The target was plasmid stabilization system protein ParE, from Verrucomicrobiae.

Target sequence: MPAKIYPAARERILEVWDYTEKKWGEQQADAYVRELVSEIETVSAQRHRWRPVLDEALKGVYFFRHRHHYVFFRELTKRRLGVISVLHEKMDLPARLREDAGRE

Starting nanobody (VHH), numbered sequentially along the chain: EVQLVESGGGLVQPGGSLTLSCAASGSINSKYVMAWYRQAPGKKRELVAEIFNTILATYMDSVKGRFTISRDNAKNSVYLQMNSLRAEDTAVYYCAARNRYSDDLTPDHWGQGTLVTVSS

Predicted complex (target, then binder):
Amino acid sequence: MPAKIYPAARERILEVWDYTEKKWGEQQADAYVRELVSEIETVSAQRHRWRPVLDEALKGVYFFRHRHHYVFFRELTKRRLGVISVLHEKMDLPARLREDAGRE
Amino acid sequence: EVQLVESGGGLVQPGGSLTLSCAASGSINSKYVMAWYRQAPGKKRELVAEIFNTILATYMDSVKGRFTISRDNAKNSVYLQMNSLRAEDTAVYYCAARNRYSDDLTPDHWGQGTLVTVSS
Repeated sequence: MPAKIYPAARERILEVWDYTEKKWGEQQADAYVRELVSEIETVSAQRHRWRPVLDEALKGVYFFRHRHHYVFFRELTKRRLGVISVLHEKMDLPARLREDAGRE
Repeated sequence: EVQLVESGGGLVQPGGSLTLSCAASGSINSKYVMAWYRQAPGKKRELVAEIFNTILATYMDSVKGRFTISRDNAKNSVYLQMNSLRAEDTAVYYCAARNRYSDDLTPDHWGQGTLVTVSS
């Protein structure tokens, strides 16, 4: 089942595309985003990779790492994820995640 | 300047399938959000589907699981695969494009439309 990409996460993924395109061109940006979305689908079946976010306000939110990005998500059904955000490892993760989670 | 031309509309029976195509005359890339809108007689034009790059797409609730938007940047084209068609899908379908960086969600470019009629 394809993951649901919430509006805030979509904006974050497009920001990743923009940064990658600026540095390495459109072809590389398309490839990276395709790889990221494919990894989300792989991880939906690999619960051992799910790491819980340790914030009471974000109970039920999990994450995994793909290269230099963290993907934050909730479980919607047994095989479907709801992706809340995608944040670069150097961002203020708690602040940005709370912001994105408020826009589900 | 981007110009959009739809094709593939026609008459189809309920439960049938149809593929709409949208050819762009200018280069489209992932900074353009491509979309299909439709307008049924006596109704307001409504967003059916959007595609933000070759991967990320959103759909109106009534078409989820039945319609698929796709995009081929090499062919400068956008498609709408319509399956399990219903009478309520009867409308003129429009291809549209908007700049992803603009705060205005109104499309910058529109096609002329292609008529889809779902009838027994």

All structures and binding effects here came from computation rather than measurement.

Round 1 made the replacement T58->I in the binder's CDR2, where the threonine only grazed target R10. The variant was predicted to be less able to bind the target than its parent, the starting design. It could not be placed reliably on ParE, so there were no new contacts to explain the loss. T58 stayed.

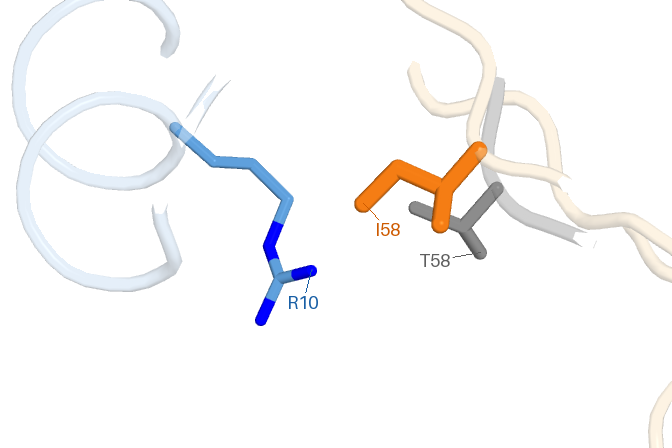
Binder T58->I beside target R10, with the old side chain in gray, the new one in orange and the target in blue. Each close-up shows one of several predicted models, with close polar atoms joined by dashes; some don't hold up in repeat predictions, and the text doesn't count them.

Round 2 tried S102->R in CDR3, at a serine with no lasting contact to the target. With this replacement, the predicted interaction was about as strong as the parent's. The modelled binding position was uncertain, and no partner could be assigned to the added positive charge. The parent was kept.

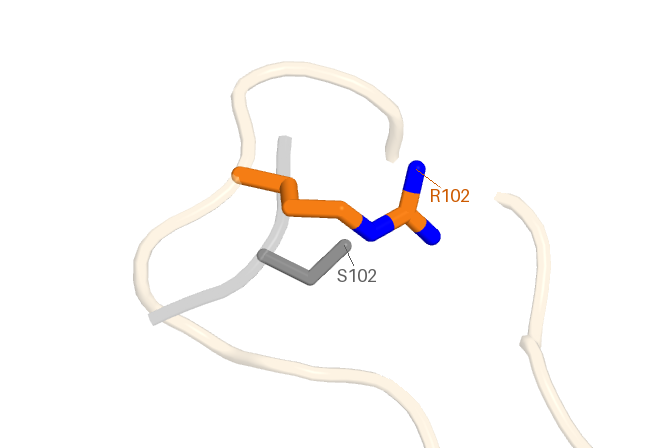
Binder S102->R, with no target residue near enough to be drawn.

Round 3 introduced S30->D in CDR1, where the serine rested against target W17. The variant was predicted to bind less tightly than the parent and was dropped. It had no dependable placement of its own, but in the parent's geometry the aspartate would have sat near target E21, E26 and D30. Repulsion from that acidic patch was a plausible cause.

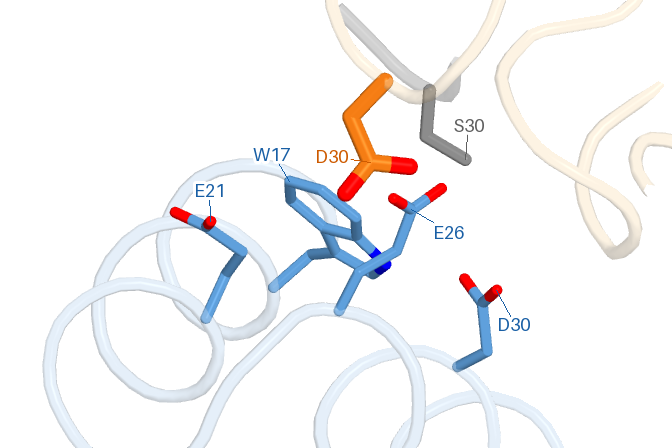
Binder S30->D overlaid on the parent's pose, with target W17, E21, E26 and D30.

Round 4 tested F52->H in CDR2. The phenylalanine lay against target R10 and L14. The replacement was expected to leave the binder less able to bind, and F52 was retained. The new contacts could not be established. Histidine is smaller and more polar than phenylalanine, so it probably made a poorer partner for the leucine and the hydrocarbon stem of the arginine.

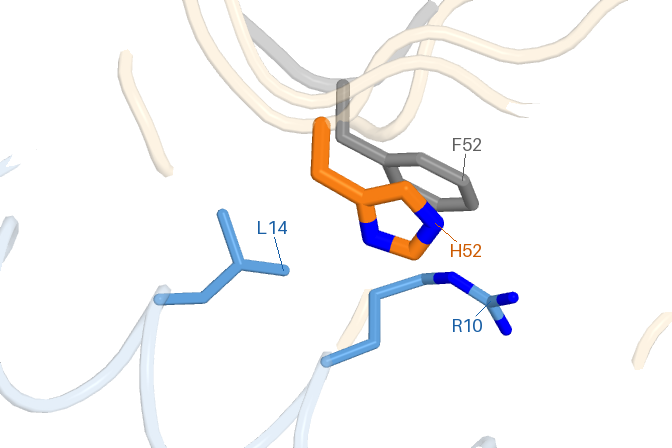
Binder F52->H with target R10 and L14.

Round 5 combined V33->I in the binder's CDR1 with D104->P in its CDR3. Neither original residue touched the target consistently. Due to the pair, the predicted interaction was reinforced, and this variant became the parent.

Binder I33 just reached target R10 and P104 had no steady partner, but the nanobody shifted on the target. Binder E50 gained a salt bridge to target R10, binder N53 gained a hydrogen bond to target D30, and binder F52 exchanged target R10 for W17. Binder Y101 no longer packed against target D18. The gain probably came from this reseating, perhaps through added bulk at 33 or a stiffer CDR3, though neither replacement could be credited alone.

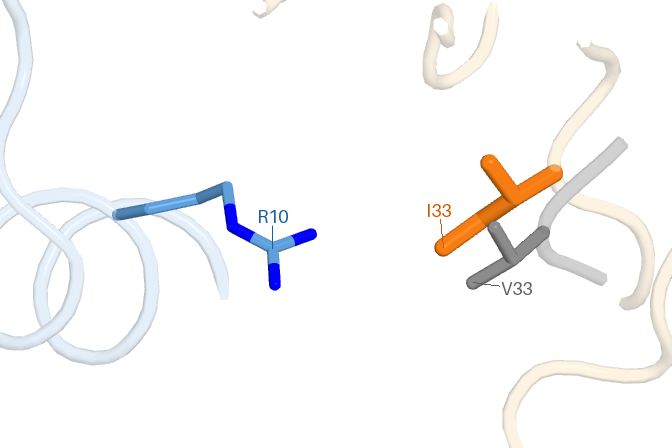
Binder V33->I with target R10.

Round 6 paired F52->L with T58->S, both in CDR2. In the new parent, F52 sat against target L14 and W17, and T58 against target R10. The variant was computed to bind far less tightly than the parent and was discarded. No trustworthy model of the complex emerged. Both side chains had become smaller, which may have loosened the packing, but their separate effects were unknown.

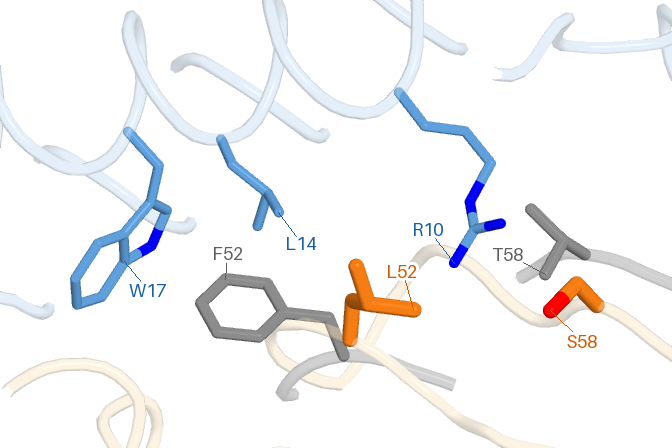
Binder F52->L and T58->S with target R10, L14 and W17.

Round 7 made Y101->F and P104->D in CDR3. Y101 lightly touched target D18, while P104 had no persistent contact. The variant was predicted to be less able to bind, so the parent stood. Its binding geometry was unresolved. Losing the tyrosine hydroxyl removed a possible hydrogen bond donor for target D18, and restoring the aspartate may have relaxed the loop. Either could have mattered.

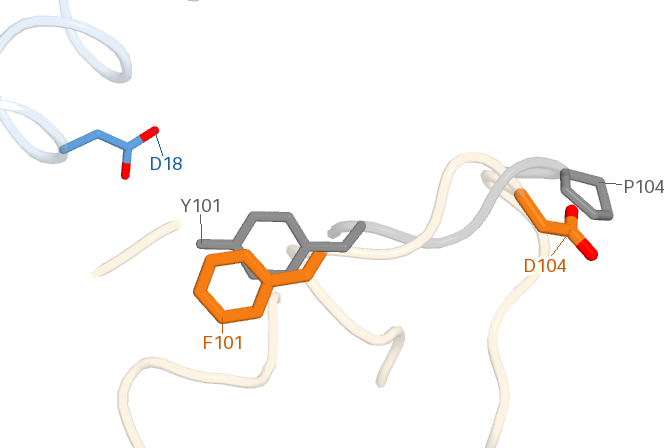
Binder Y101->F and P104->D overlaid on the parent's pose, with target D18.

Round 8 combined I33->P in CDR1 with E50->A in CDR2. The isoleucine brushed target R10, and the glutamate formed a salt bridge with it. Due to these replacements, the modelled interaction was severely undermined, and neither was kept. The variant had no clear placement. Alanine could not have maintained the charge pair, and proline, lacking a backbone NH, may also have disturbed the local fold.

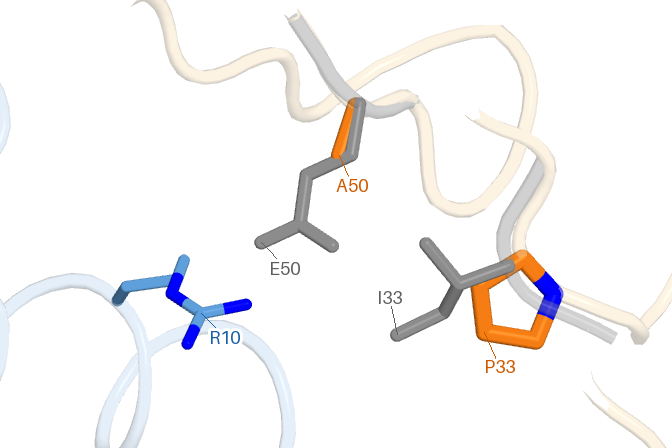
Binder I33->P and E50->A overlaid on the parent's pose, with target R10.

Round 9 tested F52->I alone, replacing the CDR2 ring that lay against target L14 and W17. The complex was predicted to be far weaker than the parent's, and F52 stayed. The isoleucine's contacts could not be read reliably. Because the side chain was still nonpolar, the loss suggested that shape mattered here: a short, branched group probably could not cover the leucine and tryptophan as a flat phenyl ring did.

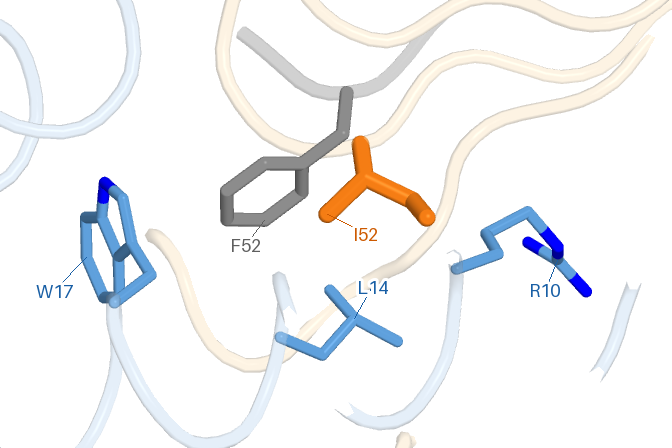
Binder F52->I with target R10, L14 and W17.

Round 10 tried T58->H in CDR2, where the threonine leaned on target R10. The variant was expected to be much less able to bind the target and was set aside. No credible bound arrangement was found. A wide, polar imidazole ring may have fitted poorly in the space beside the arginine.

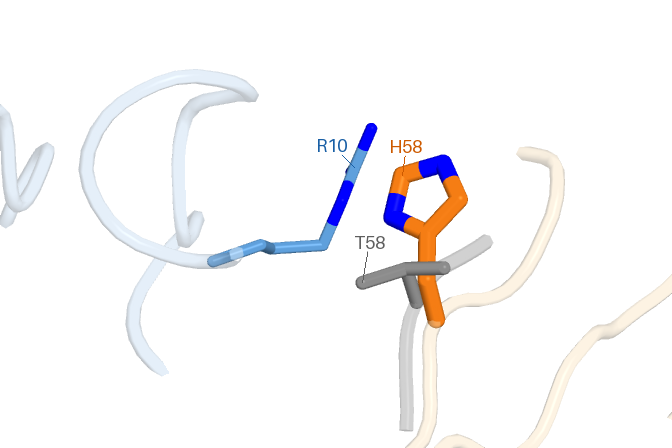
Binder T58->H with target R10.

Round 11 made the neighboring CDR2 replacements F52->L and N53->Y. F52 contacted target L14 and W17, and N53 hydrogen bonded to target D30. With both changes, the predicted interaction was undermined, and the parent was retained. The new interface remained undefined. The result agreed with the earlier losses on removing the phenyl ring, but it did not show whether the tyrosine helped or hurt.

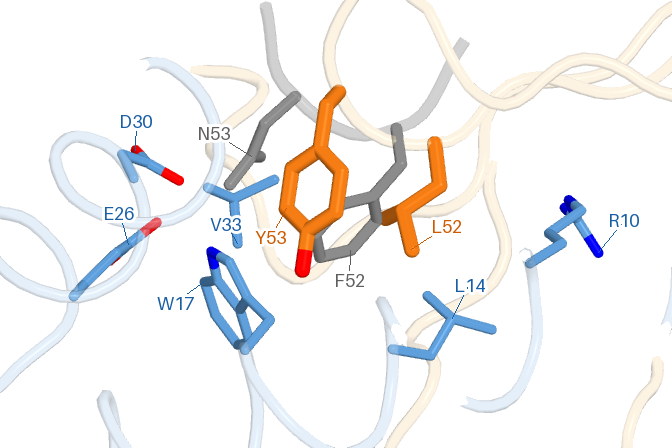
Binder F52->L and N53->Y with target R10, L14, W17, E26, D30 and V33.

Round 12 applied T58->I to the current parent, in which this CDR2 threonine was packed against target R10. The variant was predicted to bind more tightly and became the parent.

Binder I58 kept the contact with target R10 and also reached target I5, probably because trading a hydroxyl for a longer hydrocarbon branch extended the nonpolar surface. The same replacement had lost in round 1. The shift in round 5 had likely brought this position close enough to use the extra reach, a reminder that a replacement's value can depend on the rest of the design.

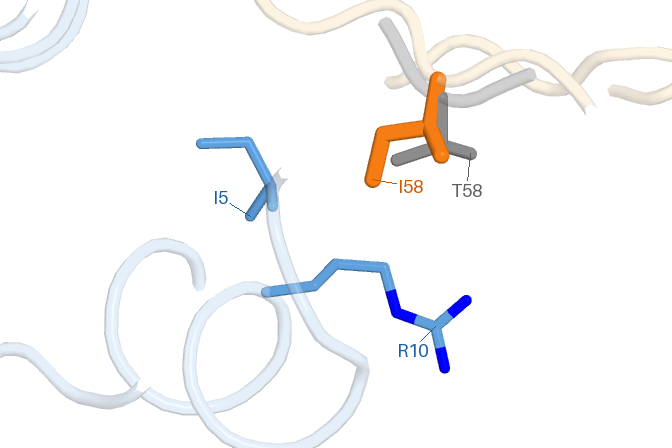
Binder T58->I with target I5 and R10.

Round 13 combined L56->E in CDR2 with R98->Q in CDR3. The leucine rested on target I13, and the arginine lay close to the like charge of target R10. The variant was computed to be far less able to bind and was rejected. It could not be positioned with any certainty. Putting a carboxylate against a nonpolar patch may have outweighed any relief of repulsion, although neither replacement was tested alone.

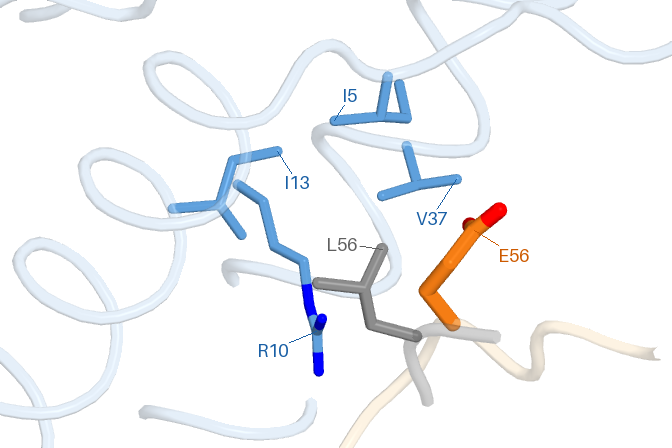
Binder L56->E with target I5, R10, I13 and V37.

Round 14 introduced N53->R in CDR2, at the asparagine that hydrogen bonded to target D30. Due to N53->R, the predicted interaction was reinforced, and the replacement was carried forward.

The arginine lay along target W17, E26 and D30 and formed salt bridges with both acids. Its long stem and charged tip appeared well matched to a tryptophan bordered by negative charge. Nearby, binder S30 traded its contact with target W17 for a hydrogen bond to target E26, and binder K31 settled against that tryptophan. Binder Y101 lost a hydrogen bond to target D18.

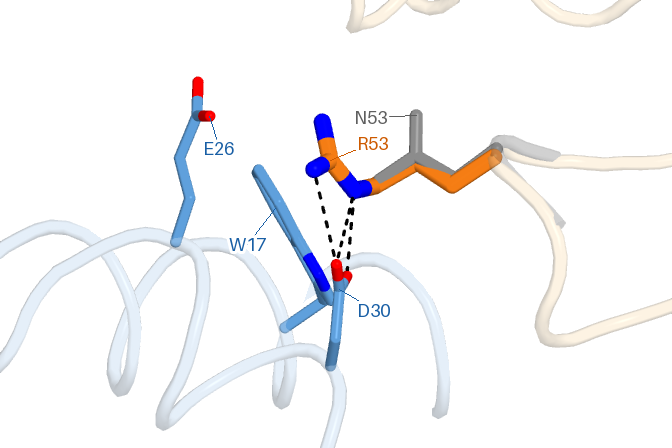
Binder N53->R with target W17, E26 and D30.

Round 15 paired S102->R with T106->S, at CDR3 positions that made no sustained contact with ParE. The variant was modelled as binding more tightly than the parent and took its place.

Neither new side chain engaged the target steadily. Elsewhere, binder framework residue D61 gained a salt bridge to target R80, binder Y101 recovered its hydrogen bond to target D18, and binder S30 lost its bond to target E26. The effect seemed indirect, and the contacts did not reveal how it arose. S102->R had been about neutral in round 2, but on a different parent, so the gain could not be assigned to T106->S.

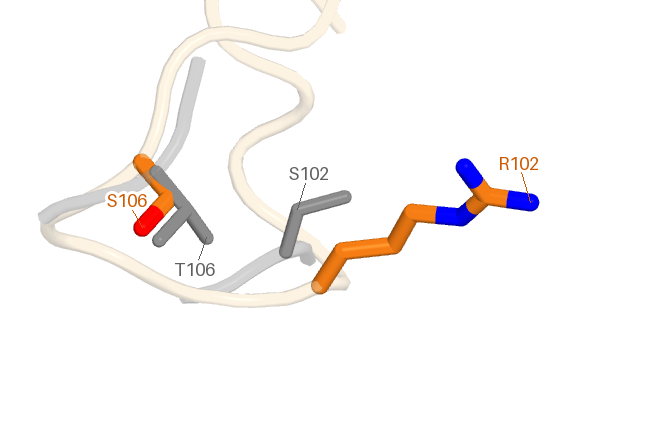
Binder S102->R and T106->S, with no target residue near enough to be drawn.

Round 16 tested I58->D in CDR2, where the isoleucine sat against target I5 and R10. The replacement was predicted to leave the binder less able to bind, and I58 stayed.

The aspartate lost contact with target I5 and only skimmed target R10, forming no salt bridge despite the opposite charge. In the binder's framework, D61 lost its salt bridges to target K4 and R80, and K64 came away from target P2. Nonpolar packing at 58 therefore seemed to help seat the neighboring framework as well.

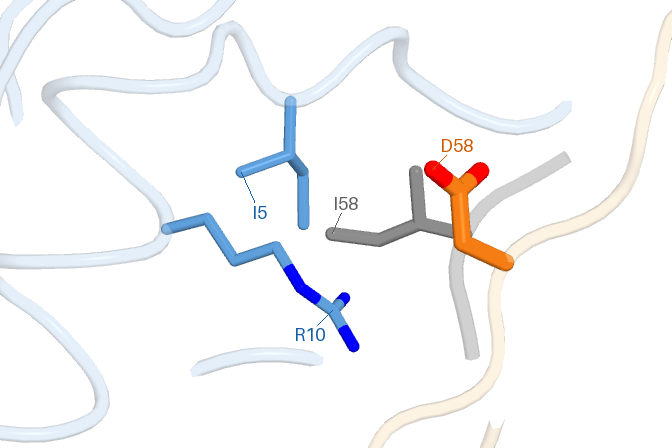
Binder I58->D with target I5 and R10.

Round 17 made I33->H in CDR1 and R53->H in CDR2. I33 had a glancing contact with target L14, while R53 lay against target W17 and paired with target E26 and D30. Due to the two replacements, the predicted interaction was greatly undermined, and the parent was kept. No reliable complex was obtained. Histidine, shorter and mostly uncharged, probably could not sustain the arginine's salt bridges, though the change at 33 may have contributed too.

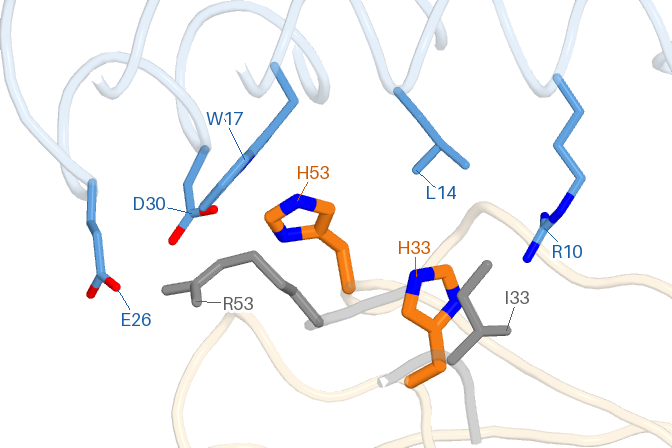
Binder I33->H and R53->H with target R10, L14, W17, E26 and D30.

The best design overall came from round 15 and was predicted to bind far better than the start, with a confidently modelled interface. This binder carried V33->I, N53->R, T58->I, S102->R, D104->P and T106->S.

Final sequence: EVQLVESGGGLVQPGGSLTLSCAASGSINSKYIMAWYRQAPGKKRELVAEIFRTILAIYMDSVKGRFTISRDNAKNSVYLQMNSLRAEDTAVYYCAARNRYRDPLSPDHWGQGTLVTVSS

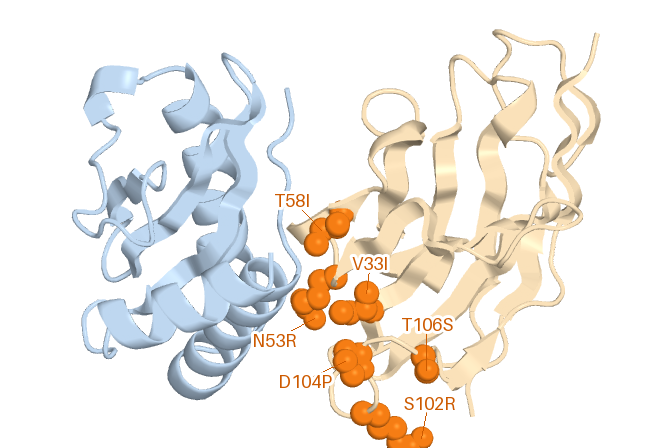
The whole final complex, with the target in pale blue, the binder in pale orange and the side chains that differ from the start as orange spheres.

Taken together, the predictions favored a nonpolar CDR2 surface laid across the target's helices. They preferred phenylalanine at binder position 52, against target L14 and W17, and, once the nanobody had shifted, isoleucine at 58, against target I5 and R10. Binder L56 on target I13 and binder I55 on target D30, V33 and R34 completed that surface, although I55 was never varied.

Around it, the predictions favored complementary charges: a long, positive side chain at binder 53 for target E26 and D30, and an acid at binder 50 for target R10. In the final model, binder R100 lay against target L14 and joined binder Y101 in holding target D18. From the binder's framework, D61 paired with target K4 and R80, and K64 contacted target P2, A3 and R80. Of these positions, only 53 was changed on its own. The retained replacements at binder 33, 102, 104 and 106 arrived in pairs and seemed to act indirectly.

The predictions disfavored an acid at binder 30, histidine or aliphatic replacements for F52, and histidine or aspartate at binder 58. On the less direct evidence of paired replacements, they also argued against putting a negative charge at binder 56 or giving up the salt bridges of binder E50 and R53.